The target was a bacterial SnoaL-like domain-containing protein.

Target sequence: MTQEIVMDANAYDLSQKTAEIMRRYNDVFQRHDPSALAELVAEDCVIENTVPAPDGARHAGKEACVGLWTAIATQAGTRFDIEETFVAGDRATIRWRYFMTDGNSLRGVNLMRVADGRIVEAMGYVKG

Starting nanobody, numbered sequentially along the chain: EVQLVESGGGLVQAGGSLRLSCVASGIDSLSDALAWYRQPPGNERDWVATIAGELTFYADSVKGRFTVSRDNAKNTLYLQMNSLEPEDTATYYCWDFQFFIWGQGTLVTVSS

The predicted pose of the binder on its target:
């Protein structure tokens, strides 16, 4: 077995694991069910929220990150359309449209990183 | 249009208490998820506390000292701040997760 074959199998596994984490993460918002977040989020996770300009509010640590995403996920009457999830190794980008209860919407992207099977970083950006 | 207005800030001695209010207008009822953030002078905006339905979440630095609550009849979000420390000095903002809007902020200064 060559090094390239072994490394290709490992890279494939990492991207597959990242993609599964992203699928479960997206389901939180699609189903308004935050229950998976405790398993998906690392103890040292950091989020840079989409707001306020210019830098976004920082949420550091598992409780902070789970709290933010729980609040977003449990808002009845809102909806996320996932436009694309792109995965490469331990990183992903998620393009989305968010619909408010009044019919207005906005679009954004999350830059995600995983480590040891858990989300360790999410940086959010919205179109201005 | 939906607006959020914070009040209740001021100068308080360390060890003291304040209650902040955030009144929502332009809507019939409060959004289900609301939060408090704070921005210390010259620093970035940090998360403080969130209420989402019956769930509450707190930053480690305020847990046990601050309590977030709501009064739906008054369209008001509250932050009860006890055992205040100089490090709690900041402008406090409320945030509405449904409408992606901030209030204007209310300044809290904690003197030693």

Every structure and every statement about binding here came from computation, and none from experiment.

## Design 1: p.Asp32Gly and p.Ala33Ile

The first design combined p.Asp32Gly and p.Ala33Ile in the binder's CDR1 loop. Asp32 had grazed target Thr74 and Gln75, while Ala33 had rested against target Ala71 and Gln75, with a backbone hydrogen bond to the latter.

The pair was expected to reduce affinity greatly and was dropped. No reliable binding pose emerged. A branched isoleucine may have been too bulky, or glycine may have loosened the loop.

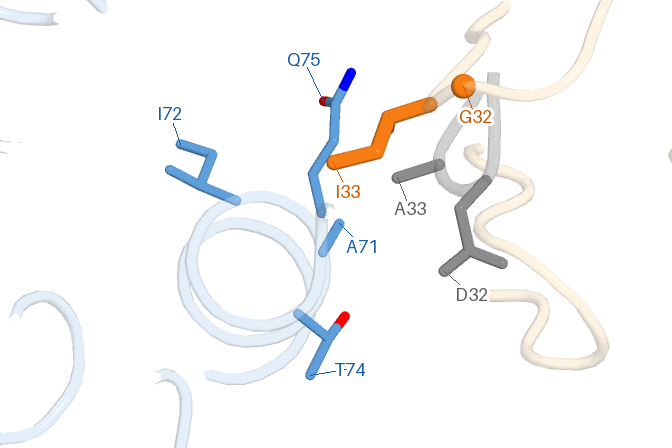
Mutations p.Asp32Gly and p.Ala33Ile, with old side chains in gray, new in orange, and target Ala71, Ile72, Thr74 and Gln75 in blue. In every panel, a dashed line is a polar contact in that particular model; the text goes by what most predictions agree on, which may be fewer bonds.

## Design 2: p.Phe97Leu

In CDR3, p.Phe97Leu replaced a ring that lay against target Leu68, Ala71, Ile72 and Gln75. The backbone of Phe97 also hydrogen-bonded to target Tyr98.

This mutation was expected to reduce affinity, so the starting sequence remained the best design so far. Leucine reached only target Ala71, suggesting that it was too small to cover this largely hydrophobic patch.

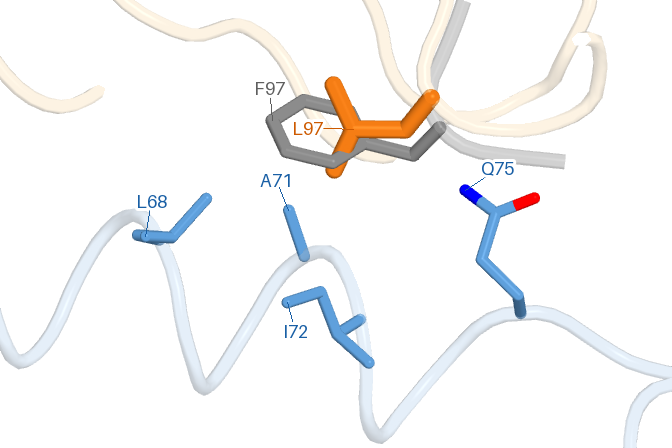
Mutation p.Phe97Leu beside target Leu68, Ala71, Ile72 and Gln75.

## Design 3: p.Gly53Lys and p.Trp95Phe

Here p.Gly53Lys in CDR2 accompanied p.Trp95Phe in CDR3. Gly53 had made no lasting contact with the target, and Trp95 had leaned on target Val51.

Together they were expected to enhance affinity greatly, and both were carried forward. Phe95 still met target Val51, while Lys53 and its neighbor Ala52 now lay against target Thr74. Binder Asp32 gained packing against target Gln75 and a hydrogen bond to the backbone of target Ala76, although binder Ala33 and Ala52 lost their packing against target Gln75 and Ala71, respectively. Lysine's long hydrocarbon stem plausibly supplied a surface that glycine lacked, but this design alone could not divide the credit.

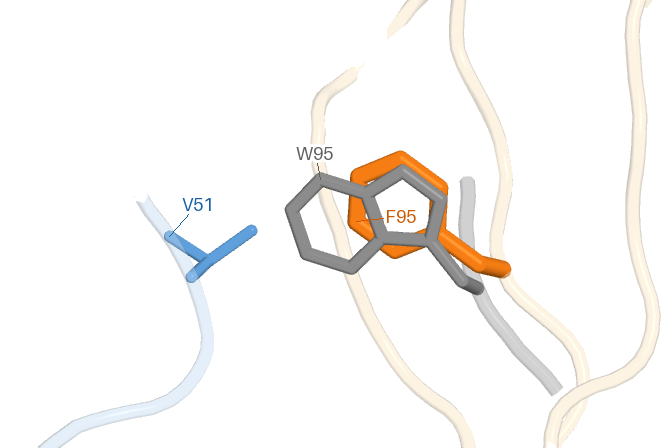
Mutation p.Trp95Phe beside target Val51.

## Design 4: p.Phe57Val and p.Phe99Leu

Two binder rings were replaced by p.Phe57Val and p.Phe99Leu. In CDR2, Phe57 had stretched along a target helix at Glu63, Gly67 and Thr70. In CDR3, Phe99 had only brushed target Met100, Thr101 and Asp102.

The change was expected to reduce affinity sharply, leaving Design 3 as the best design so far. Leu99 settled against target Asp102, but Val57 fell short of target Thr70, which binder Leu55 now touched. Binder Asp32 also lost its bond to target Ala76. Poorer coverage of the helix was one possible cause.

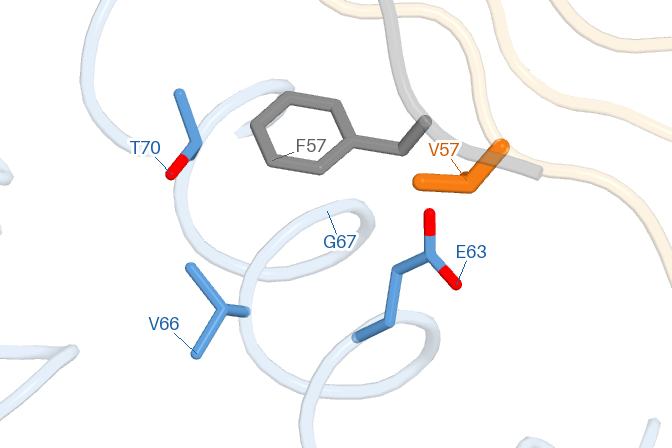
Mutation p.Phe57Val with target Glu63, Val66, Gly67 and Thr70.

## Design 5: p.Phe99Leu and p.Phe100Gln

The mutations p.Phe99Leu and p.Phe100Gln altered adjacent CDR3 residues. Phe99 had skimmed the target around Thr101, whereas Phe100 had pressed against target Val51 and Tyr98.

Expected to reduce affinity by a wide margin, the pair was discarded. Leu99 had no persistent contact, Gln100 only grazed target Met100, and CDR1 lost its backbone hydrogen bonds to target Gln75. A polar amide probably suited the nonpolar surface poorly, though its effect was not isolated.

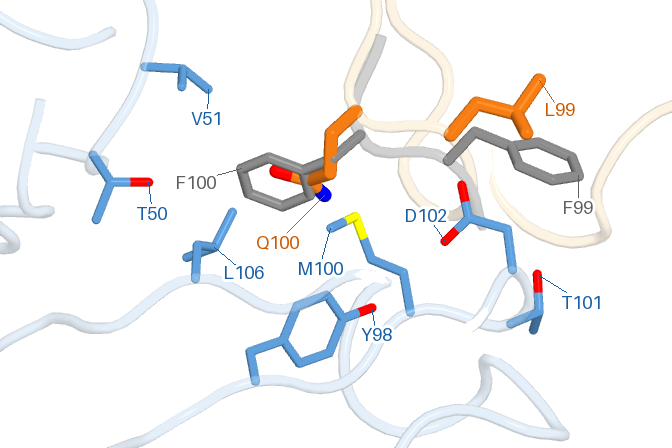
Mutations p.Phe99Leu and p.Phe100Gln among target residues including Val51, Tyr98, Met100 and Asp102.

## Design 6: p.Asp32Asn and p.Phe100Asn

This design introduced two amides, through p.Asp32Asn and p.Phe100Asn. Binder Asp32 had packed against target Gln75 and hydrogen-bonded to both it and the Ala76 backbone. Binder Phe100 had covered target Val51 and Tyr98.

These mutations were expected to reduce affinity greatly and were not kept. Both asparagines made only glancing contacts, and binder Ala52 and Lys53 came away from target Thr74. Asparagine generally accepts hydrogen bonds less strongly than aspartate and offers far less nonpolar surface than phenylalanine, so either mutation could have contributed.

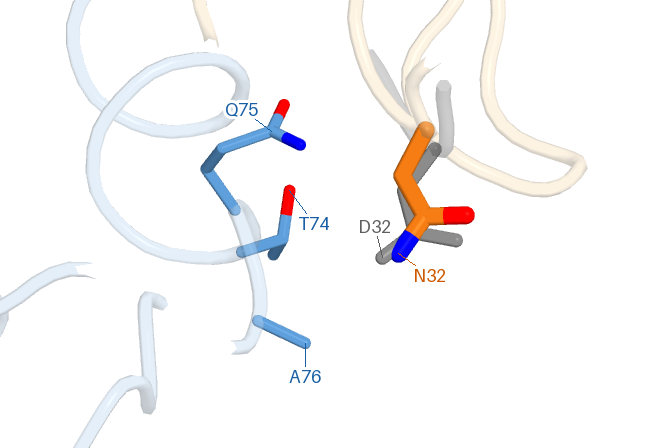
Mutation p.Asp32Asn near target Thr74, Gln75 and Ala76.

## Design 7: p.Ser31Ile and p.Phe97Leu

Next, p.Ser31Ile was paired with p.Phe97Leu. Ser31 in CDR1 had scarcely reached target Gln75, while Phe97 had covered target Leu68, Ala71 and Ile72 and bonded through its backbone to target Tyr98.

The combination was expected to reduce affinity severely and was set aside. Ile31 found no stable partner. Leu97 gave up the ring's contacts for a backbone hydrogen bond to target Gln75, and binder Asp32 lost much of its hold. As in Design 2, lost hydrophobic packing was a likely factor.

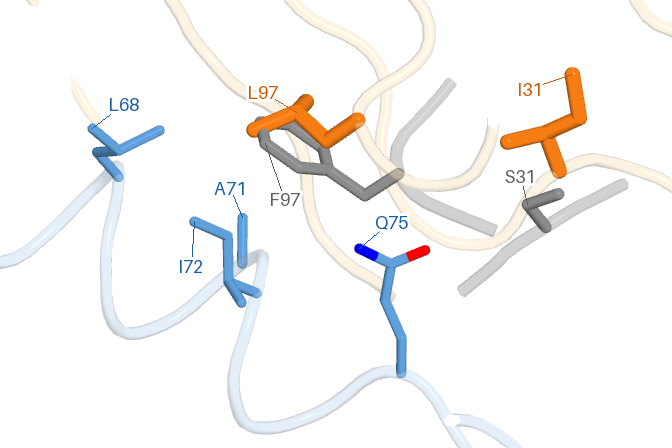
Mutations p.Ser31Ile and p.Phe97Leu with target Leu68, Ala71, Ile72 and Gln75.

## Design 8: p.Tyr58Leu

The CDR2 mutation p.Tyr58Leu changed a residue whose backbone hydrogen-bonded to target Glu63.

Affinity was expected to stay about the same, and Design 3 remained the best design so far. Leu58 made the same bond, probably because a main-chain interaction depended little on the attached side chain.

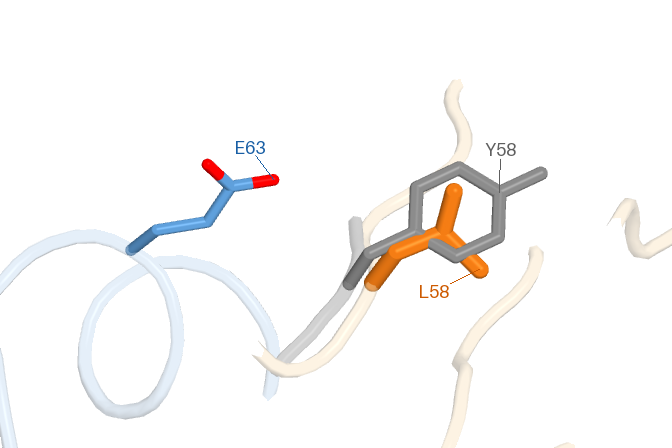
Mutation p.Tyr58Leu beside target Glu63.

## Design 9: p.Phe97Lys

With p.Phe97Lys, a flexible, charged side chain replaced the binder ring that sat on target Leu68, Ala71 and Ile72.

Lysine was expected to reduce affinity greatly and was rejected. The binder could not be placed on the target with confidence, perhaps reflecting the cost of burying a charge against hydrophobic residues.

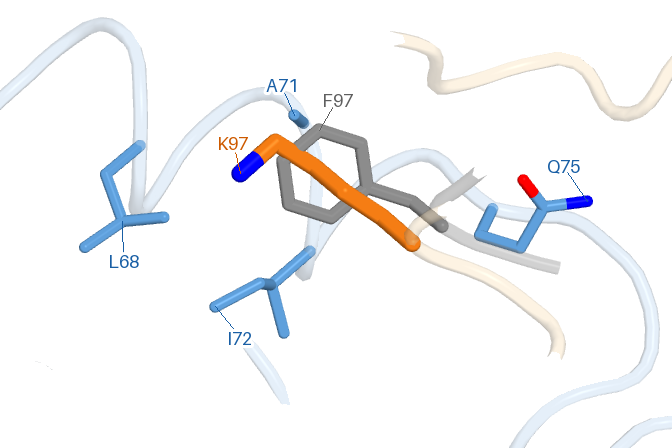
Mutation p.Phe97Lys with target Leu68, Ala71, Ile72 and Gln75.

## Design 10: p.Phe57Ile

The single mutation p.Phe57Ile put a branched aliphatic group where the binder's ring had spanned target Glu63, Gly67 and Thr70.

It was expected to reduce affinity, so Phe57 stayed. Ile57 retained only target Glu63. Binder Leu55 picked up target Thr70, but CDR1 lost its backbone bonds to target Gln75. Glycine leaves an open patch on a helix, and a flat ring probably fitted over target Gly67 better than isoleucine did.

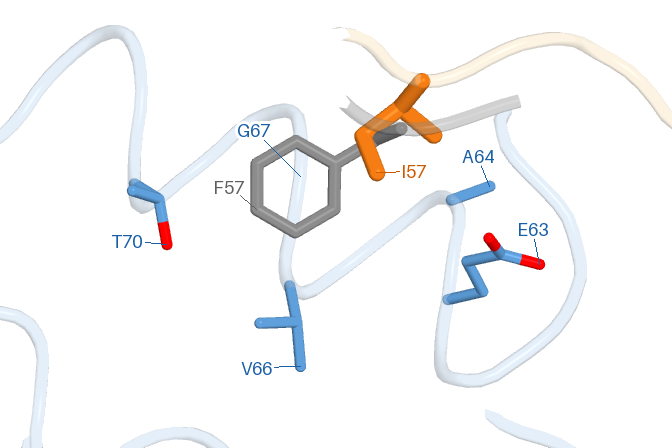
Mutation p.Phe57Ile alongside target Glu63, Ala64, Val66, Gly67 and Thr70.

## Design 11: p.Phe97Pro

The mutation p.Phe97Pro altered both the side chain that met target Leu68, Ala71 and Ile72 and the backbone that bonded to target Tyr98.

Proline was expected to reduce affinity and was not adopted. It touched only target Ala71, and the backbone bond to target Tyr98 passed to binder Gln98. That shift may have softened the loss, but the small proline ring apparently could not replace phenylalanine's packing.

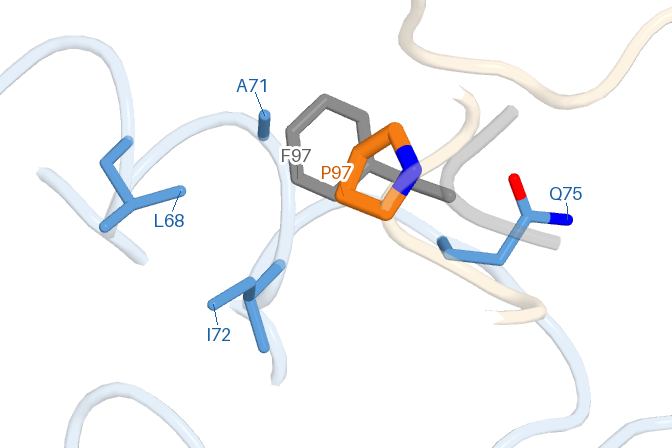
Mutation p.Phe97Pro near target Leu68, Ala71, Ile72 and Gln75.

## Design 12: p.Ala33Gly and p.Phe99Ala

Two binder side chains were trimmed by p.Ala33Gly and p.Phe99Ala. Ala33 had touched target Ala71 and bonded through its backbone to target Gln75, while Phe99 had lightly met target Met100, Thr101 and Asp102.

The trimming was expected to reduce affinity sharply and was abandoned. Gly33 barely reached its former partners, Ala99 only brushed target Met100, and binder Asp32 lost contacts with target Gln75 and Ala76. Alanine's methyl group may have helped seat CDR1, although removing the Phe99 ring could also have mattered.

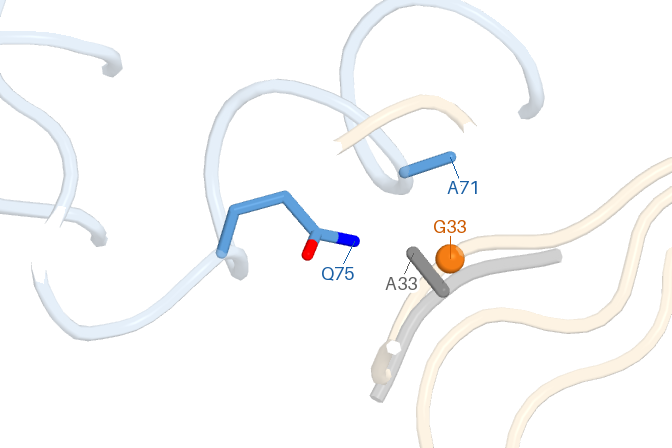
Mutation p.Ala33Gly beside target Ala71 and Gln75.

## Design 13: p.Phe95Trp

In CDR3, p.Phe95Trp restored the starting residue at a position where phenylalanine had rested on target Val51.

The reversal was expected to enhance affinity, and this became the best design so far. Trp95 also lay against target Val51, and binder Ala52 regained target Ala71. The larger ring may have filled the space better, though its unchanged contact did not explain the gain. Only p.Gly53Lys now differed from the start, which identified it as the helpful mutation in Design 3.

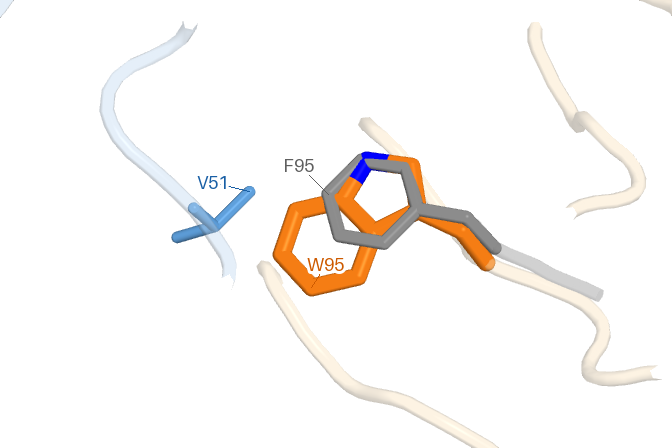
Mutation p.Phe95Trp next to target Val51.

## Design 14: p.Phe57Leu and p.Phe100Leu

This design combined p.Phe57Leu and p.Phe100Leu. In the best design so far, Phe57 covered target Glu63, Val66, Gly67 and Thr70, and Phe100 met target Val51, Met100 and Leu106.

The two leucines were expected to reduce affinity greatly, and neither was retained. Leu57 held only target Glu63 and Gly67, Leu100 lay against target Tyr98 and Leu106, and binder Asp32 loosened its hold on target Gln75. Hydrophobic character alone seemed insufficient at one or both positions.

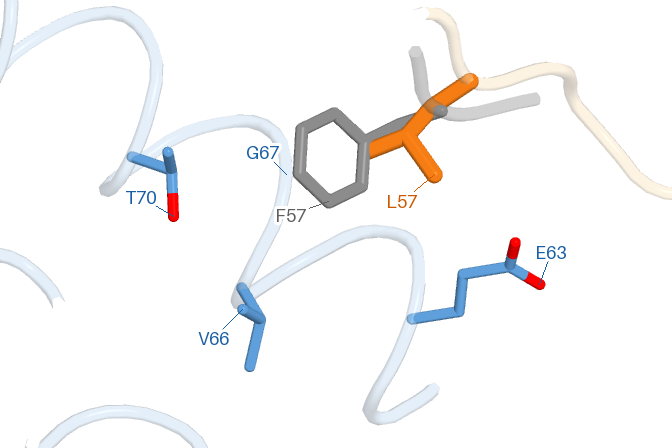
Mutation p.Phe57Leu with target Glu63, Val66, Gly67 and Thr70.

## Design 15: p.Ser31Thr and p.Phe57Leu

Here p.Ser31Thr joined p.Phe57Leu. Binder Ser31 had made only faint contact with target Gln75, whereas Phe57 had lain along the target helix from Glu63 to Thr70.

Design 13 stayed in place, because the pair was expected to reduce affinity severely. No trustworthy pose was obtained, so contacts could not explain the result. Loss of the ring was a plausible cause, but a role for threonine could not be excluded.

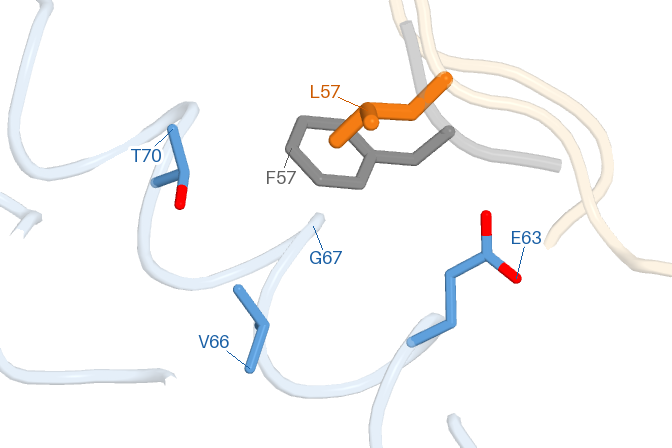
Mutation p.Phe57Leu near target Glu63, Val66, Gly67 and Thr70.

## Design 16: p.Ala33Leu

The mutation p.Ala33Leu enlarged the CDR1 residue that sat against target Ala71 and made a backbone hydrogen bond to target Gln75.

On its own, it was expected to reduce affinity greatly, and alanine was kept. As in Design 1, no dependable complex was predicted. The binder's backbone probably approached the target too closely here to leave room for a large side chain.

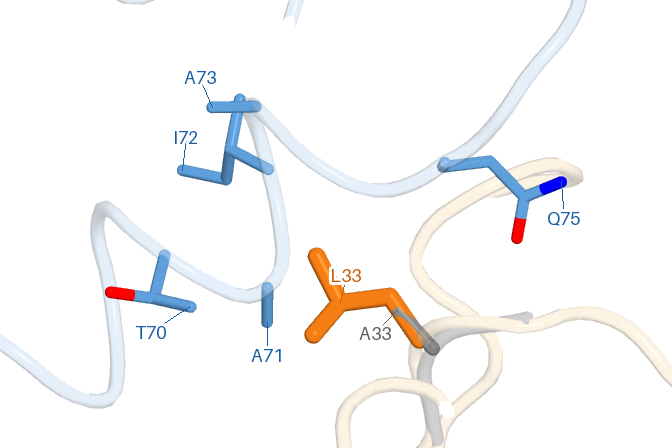
Mutation p.Ala33Leu laid onto the earlier design's pose, with target Thr70, Ala71, Ile72, Ala73 and Gln75.

## Design 17: p.Phe57Lys

With p.Phe57Lys, a positive side chain replaced the CDR2 ring that covered target Glu63, Val66, Gly67 and Thr70.

The exchange was expected to reduce affinity sharply and was not carried forward. Lys57 touched only target Glu63, without forming a salt bridge, and binder Ala52 and Lys53 lost target Thr74. A nearby opposite charge apparently could not make up for the lost packing along the helix.

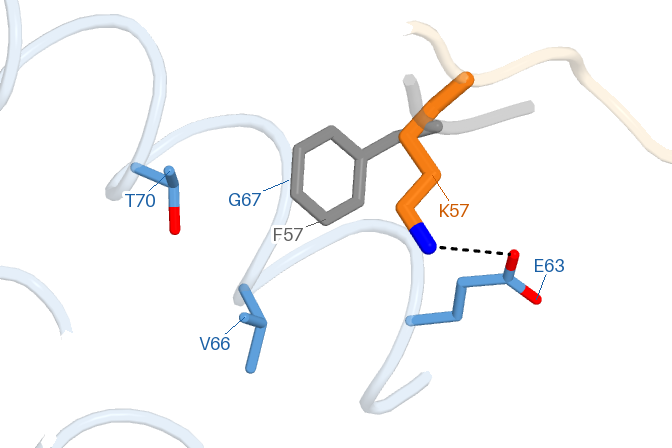
Mutation p.Phe57Lys beside target Glu63, Val66, Gly67 and Thr70.

## What the predictions favored

The best design overall was Design 13: EVQLVESGGGLVQAGGSLRLSCVASGIDSLSDALAWYRQPPGNERDWVATIAKELTFYADSVKGRFTVSRDNAKNTLYLQMNSLEPEDTATYYCWDFQFFIWGQGTLVTVSS

It differed from the starting nanobody only by p.Gly53Lys, a mutation expected to enhance affinity greatly, and its interface was predicted with confidence.

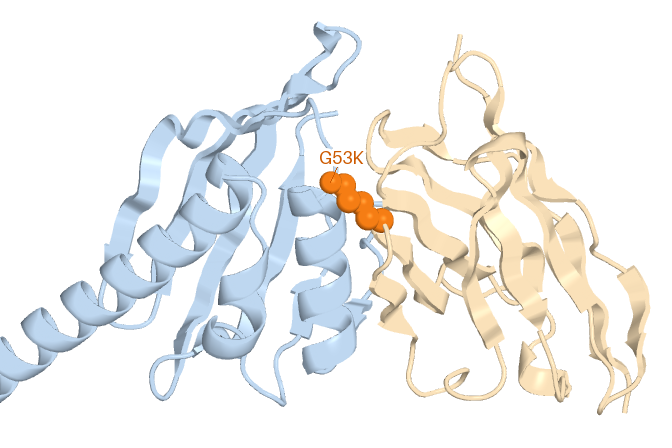
The final complex, with the target in pale blue, the binder in pale orange and the p.Gly53Lys side chain as orange spheres.

The predictions favored a binder that laid aromatic rings along the target helix: Phe57 over target Glu63, Val66, Gly67 and Thr70, and Phe97 over target Leu68, Ala71 and Ile72. At the end of that helix, they favored lysine over glycine at binder position 53, reaching target Thr74, and a small alanine at position 33, against target Ala71. Tryptophan was preferred to phenylalanine at binder position 95, beside target Val51.

Binder Asp32, hydrogen-bonded to target Gln75 and Ala76, also appeared worth keeping, as did binder Phe99 and Phe100, although these were changed only in pairs of mutations. The framework residues Tyr37, Arg45, Trp47, Lys63 and Trp102 and the CDR3 residue Gln98 made further contacts but were never varied. Binder position 58, which bonded through its backbone, tolerated leucine.

For predicted affinity, the changes to avoid were aliphatic or positively charged replacements at binder positions 57 and 97, added bulk at position 33 and, less certainly, loss of the ring at position 100.